# Designing an antibody Fv against a Rhodospirillales thioredoxin family protein

Target, a thioredoxin family protein from Rhodospirillales: MRRLAIILALLPCLAAQAAWADELVMFERSGCSWCERWHREVGQAYPNSSESAQAPLRVVSLDRARPGDLKNLGPIRFTPTFVVIACGQEKGRITGYPGAMHFWGLLDSLLERPAAC

Starting Fv, with VH and VL each numbered sequentially: VH: DVQLQESGPSLVKPSQTLSLTCSVTGDSRSSHFWSWIRKFPGNRLEYMGYVHNSGTTSYNPSLKSRISITRDTSKNQYYLDLNSVTTEDTATYYCANLYRFYWGQGTLVTVSA VL: DIVLTQSPATLSVTPGNSVSLSCRASQSVFNFLHWYQQKSHESPRLLIKAVSTRASGIPSRFSGSGSGTDFTLSINSVETEDFGMYFCQQSSGDLVTFGGGTKLEIK

A model of the two together, with the target as the first chain:
């Protein structure tokens, strides 16, 4: 009896958290040297970062059809392009890779923006 | 308010390792990387490098063989080690976040026999 | 390395007058150019970020302009509290660099 009540109380909290998780979408293309540089300098460490806990990385290739949930984003004209998504909406983007320190700073600024939801 | 405070010895002998600590207090949860900068006598500022909370670093190439920047995120502390110092390493040392523009008050380190 | 050359090295001014400080970069830094004030025994204080954006709490008498390689910090009607060192800083690449500074002093 008490265990079932605890489980029911936790389910709404878990669903709410999952619905509001940010996502970092990286758009890349085969042969992109700036994309390769980002993967070496930032990408290897990203899974262990506090930024990734808030916004897990999703890598999307422009060589393939854009996933349906990303069709509402505006044009992606350069690789790499990084889009922070919150509640299914673009929160902001970083076009190009400006080096690791500047990338971390831009990302941190985007992540602190309030979500539209 | 984010506050940064440098600490460590004010006098170091040549050939030793200069070791400094940056302690960060206040609401710094949206700031995940920290830099070290030094100001020489005569007002020349030099960027030394940064560490990200994940452990990723980047160093000024002029210091690359001598510098180590590390962190302990559980203590919100960031460390500078500069090996094999000479009198030319005498400077005021700052920790900073150069994207949020937070600066510590600075600590003068003199390298003298 | 991107060299930032500040001029003049020293600028003497009577309070109430206006001044301009120059920062020139050895190559384009786009808009990643920032201005700091540093008084004796204090840490650098951000005045202007990204060429022309005043930092929070900075009086409107401070303004920045320029692009590419040639940048200017302007102080309209200098006040006694404005005396001190002024530095430009660029962050357009992985290696951050600073200018040599301009000392603003009372005439």
């Amino acid at each position: 009896m008490r265990r079932l009540a605890i489980i029911l109380a936790l389910l709404p909290c878990l669903a709410a958290q999952a619905a509001w998780a940010d996502e970092l979408v990286m758009f890349e293309r085969s042969g992109c040297s700036w994309c390769e540089r980002w993967h070496r300098e930032v990408g290897q460490a990203y899974p262990n970062s506090s930024e990734s806990a808030q916004a897990p990385l999703r890598v999307v290739s422009l060589d393939r059809a854009r996933p349906g949930d990303l069709k509402n984003l505006g044009p992606i004209r350069f690789t790499p392009t990084f889009v922070v998504i919150a509640c299914g909406q673009e929160k902001g983007r970083i076009t190009g890779y400006p080096g690791a320190m500047h990338f971390w700073g831009l990302l941190d600024s985007l992540l602190e923006r309030p979500a539209a939801c | 308010d984010v506050q940064l405070q440098e600490s460590g010895p004010s006098l170091v002998k040549p050939s030793q390792t200069l070791s400094l600590t940056c302690s960060v207090t206040g609401d710094s949860r949206s700031s995940h990387f920290w830099s070290w900068i030094r100001k020489f006598p005569g007002n020349r500022l030099e960027y030394m490098g940064y560490v990200h909370n994940s452990g990723t670093t980047s160093y000024n190439p002029s210091l690359k063989s001598r510098i180590s920047i590390t962190r302990d995120t559980s203590k919100n502390q960031y460390y500078l080690d500069l090996n094999s110092v000479t009198t030319e390493d005498t400077a005021t040392y700052y920790c900073a976040n150069l994207y949020r523009f937070y600066w510590g008050q600075g600590t003068l380190v003199t390298v003298s026999a | 390395d991107i060299v930032l050359t500040q001029s003049p090295a020293t600028l003497s001014v009577t309070p109430g007058n206006s001044v301009s400080l120059s920062c020139r970069a050895s190559q384009s830094v786009f808009n990643f150019l920032h201005w700091y004030q540093q008084k004796s025994h204090e840490s650098p204080r951000l005045l202007i970020k990204a060429v022309s954006t005043r930092a929070s709490g900075i009086p409107s008498r401070f303004s920045g302009s320029g692009s590419g390689t040639d940048f200017t910090l302007s102080i309209n009607s200098v006040e006694t509290e404005d005396f001190g060192m002024y530095f430009c800083q660029q962050s357009s690449g992985d290696l951050v660099t600073f200018g040599g500074g301009t000392k603003l002093e009372i005439k």

All structures and binding outcomes here are computed predictions, not measurements.

## 1. VH S54Y

VH S54, in CDR-H2, rests against target loop residue S49. With tyrosine here, the Fv is predicted to bind far more weakly, and the starting design remains the reference. The mutant has no reliable pose. A large ring probably cannot fit where serine approaches the loop.

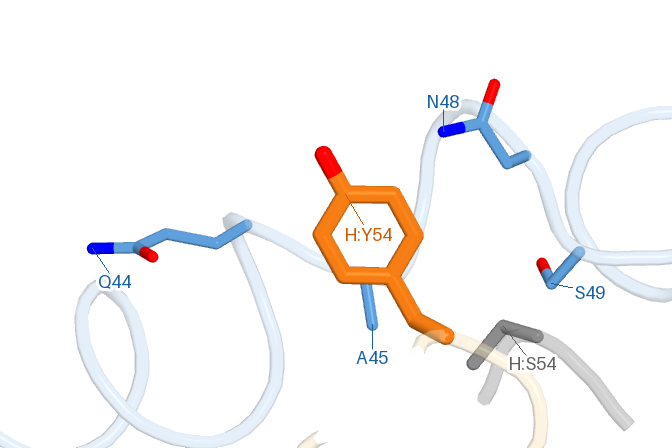
VH S54Y near target Q44, A45, N48 and S49, with the old side chain gray, the new one orange and the target residues blue. In every panel, a dashed line is a polar contact in that particular model; only those that persist from model to model count as bonds in the text.

## 2. VL V96I

VL V96, in CDR-L3, contacts target M101. The modelled interface improves, and this mutant becomes the reference. Isoleucine keeps the contact, while VH S30 now reaches target E112. The extra carbon plausibly gives a snugger hydrophobic fit against the methionine.

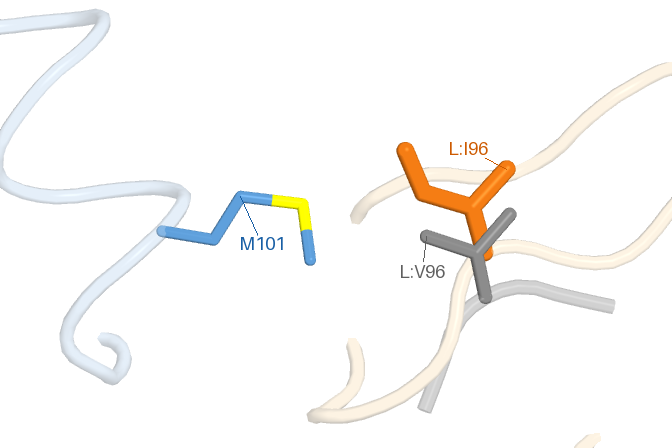
VL V96I beside target M101.

## 3. VH F33K

In the reference, VH F33 of CDR-H1 lies against target W104 and G105. Predicted binding is much weaker with lysine, so the edit is dropped. The model cannot place this mutant with confidence. A charged amine is likely a poor match for this nonpolar face of the target helix.

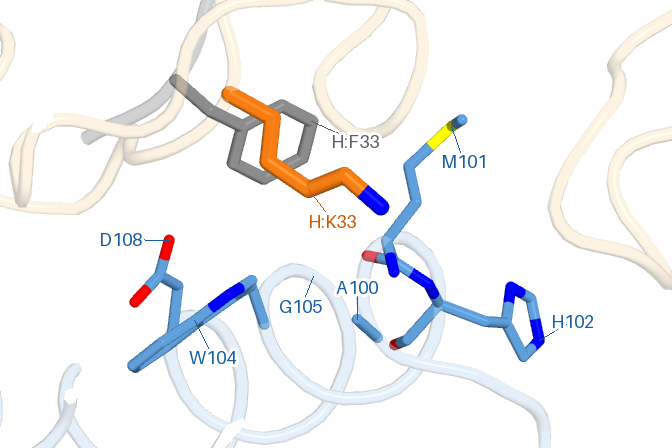
VH F33K, laid onto the reference pose, with target A100, M101, H102, W104, G105 and D108.

## 4. VH Y99F + VL G93F

VH Y99, in CDR-H3, touches target M101, H102 and G105 and hydrogen bonds to H102. VL G93, in CDR-L3, has no lasting target contact. The double mutant is predicted to bind more tightly, and both edits are kept.

VH F99 loses the hydrogen bond and sits against target H102, G105 and L106, while VL F93 makes no consistent contact. A wholly nonpolar ring may suit the patch around target L106, but neither edit can be credited alone.

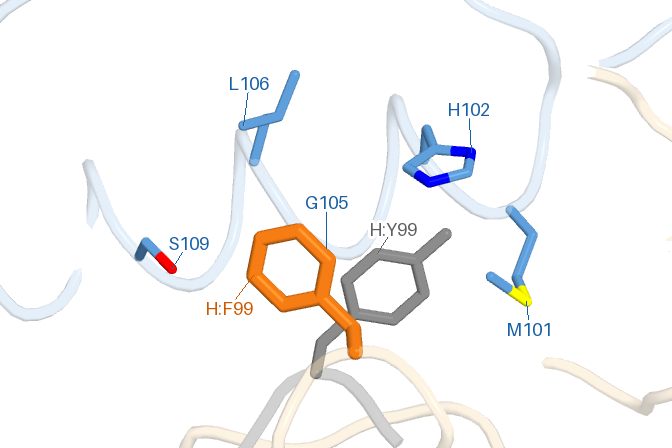
VH Y99F with target M101, H102, G105, L106 and S109.

## 5. VH H52F

VH H52, in CDR-H2, hydrogen bonds to target E51 and leans on target W104. The modelled interface deteriorates sharply, and histidine stays. No dependable pose emerges. Phenylalanine offers a ring for the tryptophan but no donor for the glutamate, which may explain the loss.

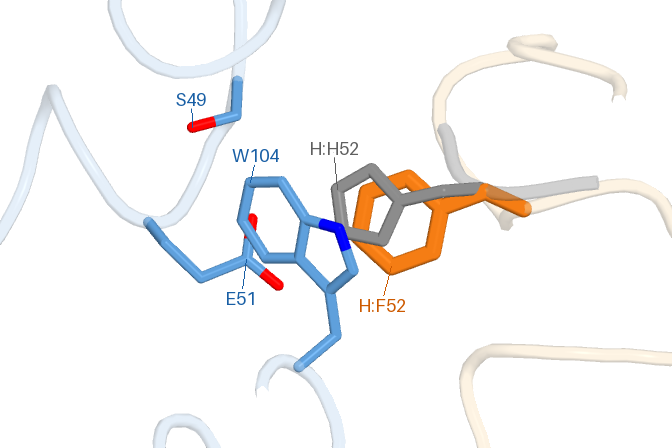
VH H52F with target S49, E51 and W104.

## 6. VH S54P

Proline replaces VH S54, the serine against target S49. This mutant is predicted to bind much more weakly and is discarded. Its placement on the target is uncertain. Proline removes the hydroxyl and backbone NH and may distort CDR-H2. Together with the tyrosine result, this suggests a need for a small residue that leaves the backbone unconstrained.

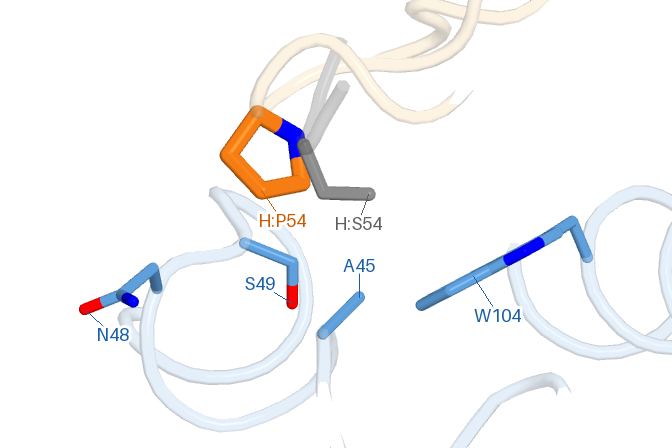
VH S54P with target A45, N48, S49 and W104.

## 7. VH H52Y + VL F32H

VH H52 engages target E51 and W104, while VL F32, in CDR-L1, only grazes target H102. Together the edits make the modelled interface much worse, and neither is kept. The model finds no convincing pose.

Since VH H52F alone does comparable damage, losing that histidine is the likelier cause. Tyrosine can donate a hydrogen bond, but perhaps from too far out. The effect of VL F32H remains unresolved.

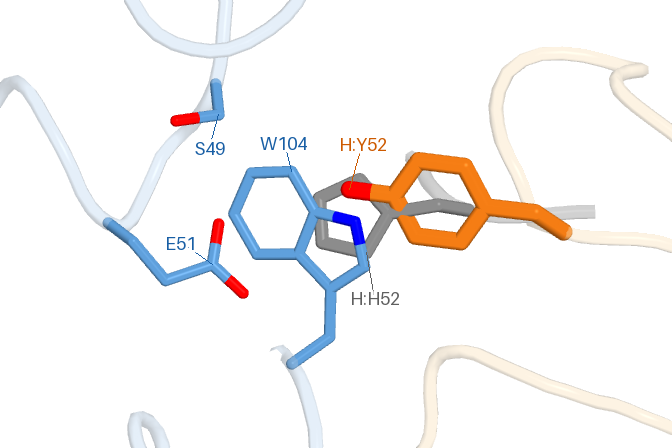
VH H52Y with target S49, E51 and W104.

## 8. VL L95S

VL L95, in CDR-L3, makes no regular contact with the target. With serine, the Fv is predicted to bind more tightly, giving a new reference. Serine also stays off the target, but neighbouring VL D94 gains a hydrogen bond to the backbone of target A100. The benefit therefore seems indirect, perhaps through the way CDR-L3 settles.

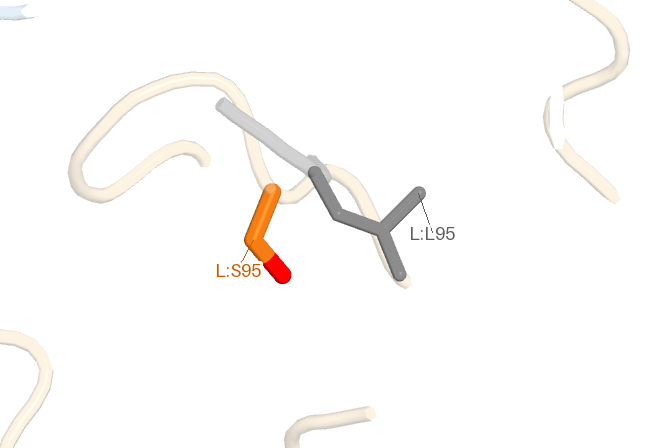
VL L95S, with no target residue close enough to be drawn.

## 9. VH T56V

VH T56, in CDR-H2, brushes target E41 and A45. The modelled interface deteriorates, so threonine is retained. Valine makes the same faint contacts, but VH S54 loses its contact with target N48. As the two side chains are similar in shape, the hydroxyl may help position the loop or suit this partly polar edge.

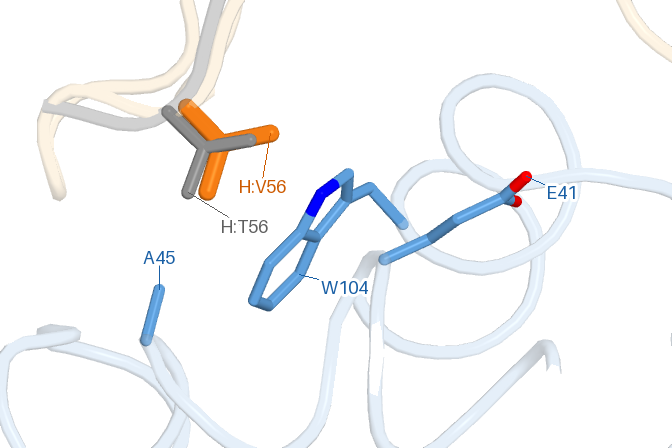
VH T56V with target E41, A45 and W104.

## 10. VH S58N + VL L33F + VL S91D

VH S58 in CDR-H2 and VL L33 in CDR-L1 have no persistent target contacts. VL S91, in CDR-L3, hydrogen bonds through its backbone to target H102. The triple mutant is predicted to bind more tightly, and all three edits enter the reference.

VL D91 keeps the backbone bond, adds a side-chain hydrogen bond to target H102, and fits against both M101 and H102. VH Y50 gains a hydrogen bond to the target M101 backbone, while the other two edited residues stay out of contact. Pairing a carboxylate with histidine is a plausible source of the gain, though this mutant does not isolate it.

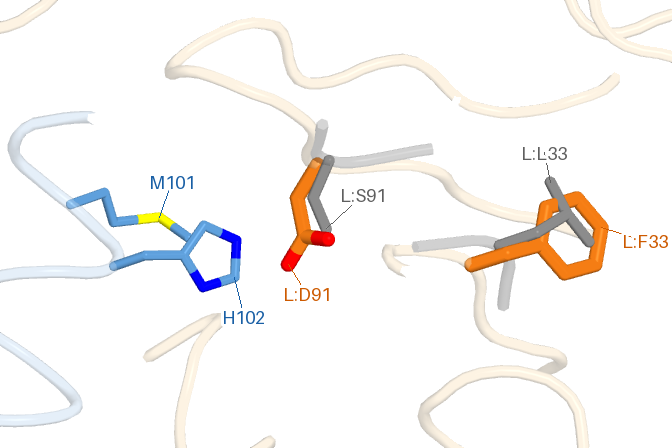
VL S91D and VL L33F with target M101 and H102.

## 11. VH R100K + VL D94N

VH R100, in CDR-H3, forms a salt bridge with target E112. VL D94 touches target G99 and hydrogen bonds to the backbone of A100 and M101, although it lies near the like-charged target E41. Binding is predicted to be weaker, and both edits are dropped.

VH K100 only skims target S109 and E112, and VL N94 makes just faint contact with target R37 and E41. VH H32 gains a hydrogen bond to target E51, apparently too little to compensate. Lysine has less reach than arginine, and an amide is a weaker hydrogen bond acceptor than a carboxylate, so either edit could be responsible.

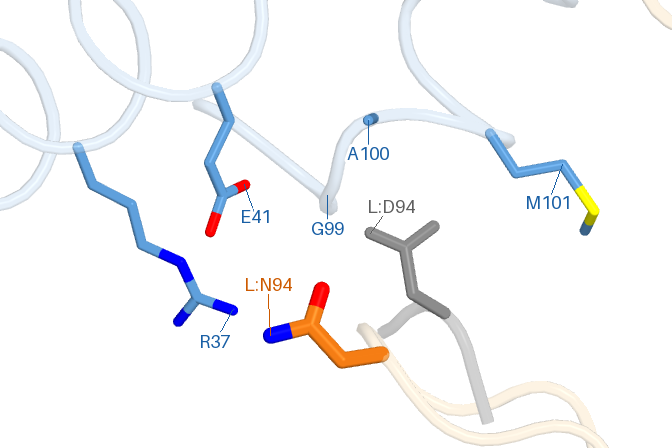
VL D94N with target R37, E41, G99, A100 and M101.

## 12. VL F32Y

VL F32 now sits against target H102. Predicted binding is essentially unchanged with tyrosine, and the reference keeps phenylalanine. The ring holds the same contact, and VH H32 picks up a hydrogen bond to target S50. The added hydroxyl appears to be tolerated without finding a partner.

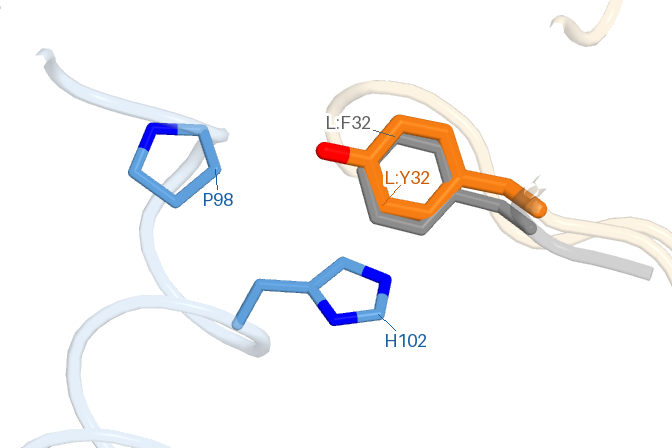
VL F32Y with target P98 and H102.

## 13. VH F33T

VH F33 covers target M101, W104 and G105. With threonine, the modelled interface improves, and the edit is carried forward.

Threonine only lightly touches target M101 and W104, but contacts appear elsewhere. VH L98 meets target M101, VL F32 reaches target P98, and the VL F93 backbone hydrogen bonds to target R37. A smaller residue may let the surrounding loops close in. Seen alongside VH F33K, this suggests that the position can do without a ring but rejects a long, charged side chain.

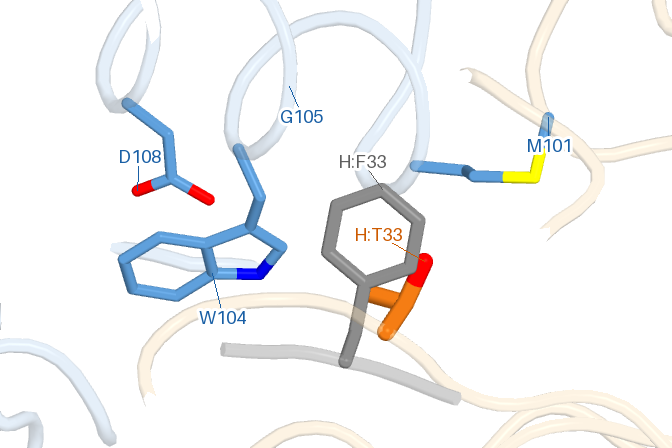
VH F33T with target M101, W104, G105 and D108.

## 14. VH S31E

VH S31, in CDR-H1, makes marginal contact with target D108. The modelled interface is neither better nor worse, and the edit is not adopted. Glutamate lies near the like-charged target E112. Solvent may screen the repulsion at this edge of the interface.

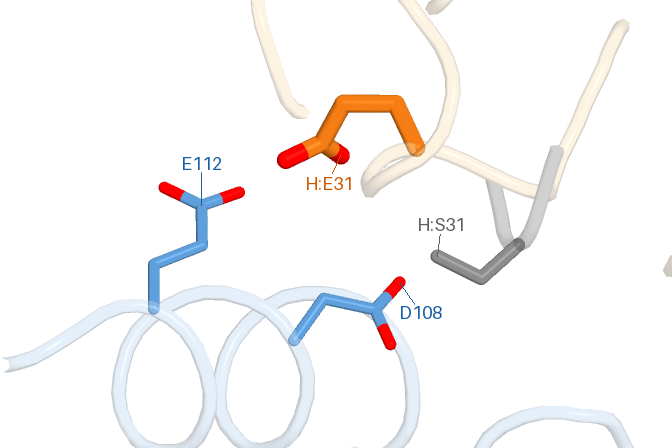
VH S31E with target D108 and E112, the reference binder laid onto the new pose.

## 15. VH H52L + VH R100D

VH H52 bonds to target E51 and contacts W104, while VH R100 pairs with target E112. The mutant is predicted to bind far more weakly, leaving the reference as it is.

VH L52 moves to target A100 and M101, and VH D100 has no stable contact. VH H32 gains a hydrogen bond to target D108 and VH T33 settles onto target M101, but VH S54, VH L98 and VL F32 lose target S49, M101 and P98, respectively. Giving up both glutamate partners probably shifts the pose, though each edit's share is unknown.

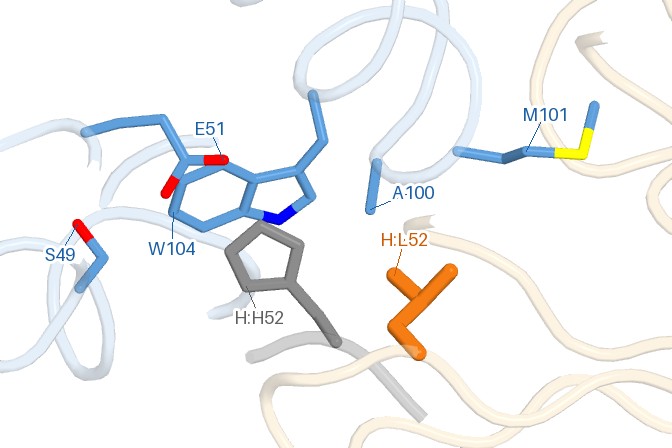
VH H52L with target S49, E51, A100, M101 and W104.

## 16. VH Y50H

VH Y50, in CDR-H2, presses against target M101. Histidine makes the modelled interface worse and is not kept. It hardly reaches the methionine. VL F32 and VL D91 also lose packing against target P98 and H102, respectively, and the VL F93 bond to target R37 disappears. The smaller, more polar ring probably supports M101 less well, loosening the fit across both chains.

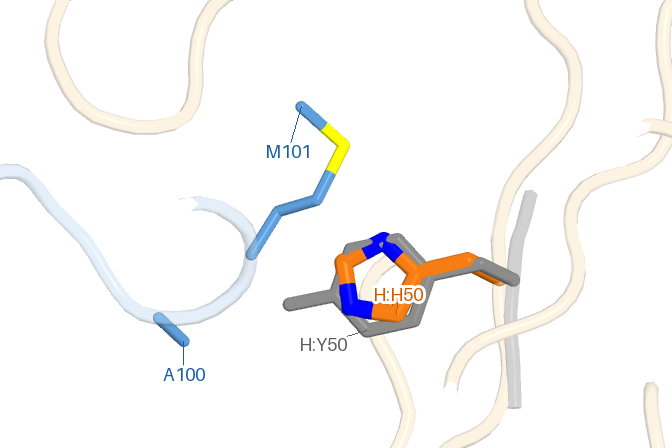
VH Y50H with target A100 and M101.

## 17. VL D91E

VL D91 contacts target M101 and H102 and hydrogen bonds to the latter. Lengthening it to glutamate makes predicted binding much weaker, so aspartate stays. Glutamate retains those contacts, and only the VL F93 backbone bond to target R37 is lost. The contacts do not explain so large a drop, though the extra methylene may strain CDR-L3.

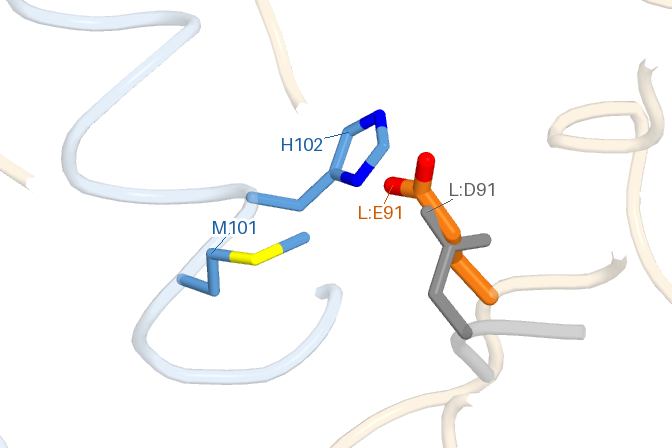
VL D91E with target M101 and H102.

## 18. VH R29V + VH S31D + VH F99W

In CDR-H1, VH R29 has no steady partner on the target and VH S31 grazes target D108. VH F99 lies across target H102, G105 and L106. The modelled interface deteriorates severely, and all three edits are discarded.

VH V29 stays out of contact, VH D31 hydrogen bonds to target S50, and VH W99 keeps only target G105. VL F32 loses target P98, and VL F93 loses its bond to target R37. Tryptophan may be too large to lie flat on the helix, but the other edits could contribute.

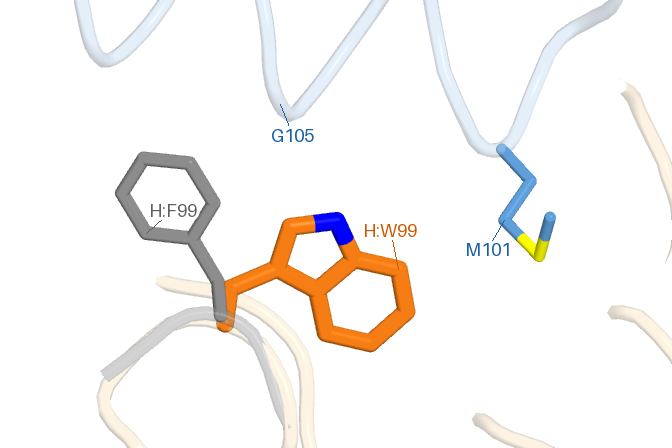
VH F99W with target M101 and G105, the reference binder laid onto the new pose.

## What the predictions favor

The best design is the reference established by mutant 13. It carries VH F33T + S58N + Y99F and VL L33F + S91D + G93F + L95S + V96I. It has a confidently modelled interface and is predicted to bind far more tightly than the starting Fv.

Final sequence: VH: DVQLQESGPSLVKPSQTLSLTCSVTGDSRSSHTWSWIRKFPGNRLEYMGYVHNSGTTNYNPSLKSRISITRDTSKNQYYLDLNSVTTEDTATYYCANLFRFYWGQGTLVTVSA VL: DIVLTQSPATLSVTPGNSVSLSCRASQSVFNFFHWYQQKSHESPRLLIKAVSTRASGIPSRFSGSGSGTDFTLSINSVETEDFGMYFCQQDSFDSITFGGGTKLEIK

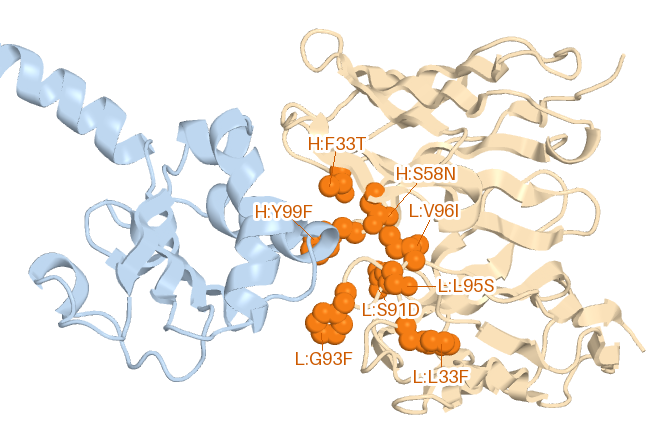
The final complex, with the target pale blue, the binder pale orange and side chains that differ from the start as orange spheres.

The predictions favor a hydrophobic enclosure for target M101, formed by VH Y50, VH L98 and VL I96, with a small, neutral residue at VH 33. VH F99 covers target H102, G105 and L106. Phenylalanine or tyrosine serves at VL 32 beside target H102, and VL F93 comes to rest on target W34 and P98.

Around this core, the models favor polar partners of the right length. VH H52 bonds to target E51 while contacting W104, and VH N53 bonds to target S50 and E51. VH R100 pairs with target E112, VL D91 with target H102, and VL D94 with the target M101 backbone. Serine suits both VH 54, against target A45, N48 and S49, and VL 95, away from the target.

The predictions disfavor replacing VH H52, tyrosine or proline at VH 54, lysine at VH 33, histidine at VH 50, valine at VH 56 and glutamate at VL 91. Replacing VH R100 or VL D94, or enlarging VH F99 to tryptophan, also looks risky, although those edits appear only in combination with others.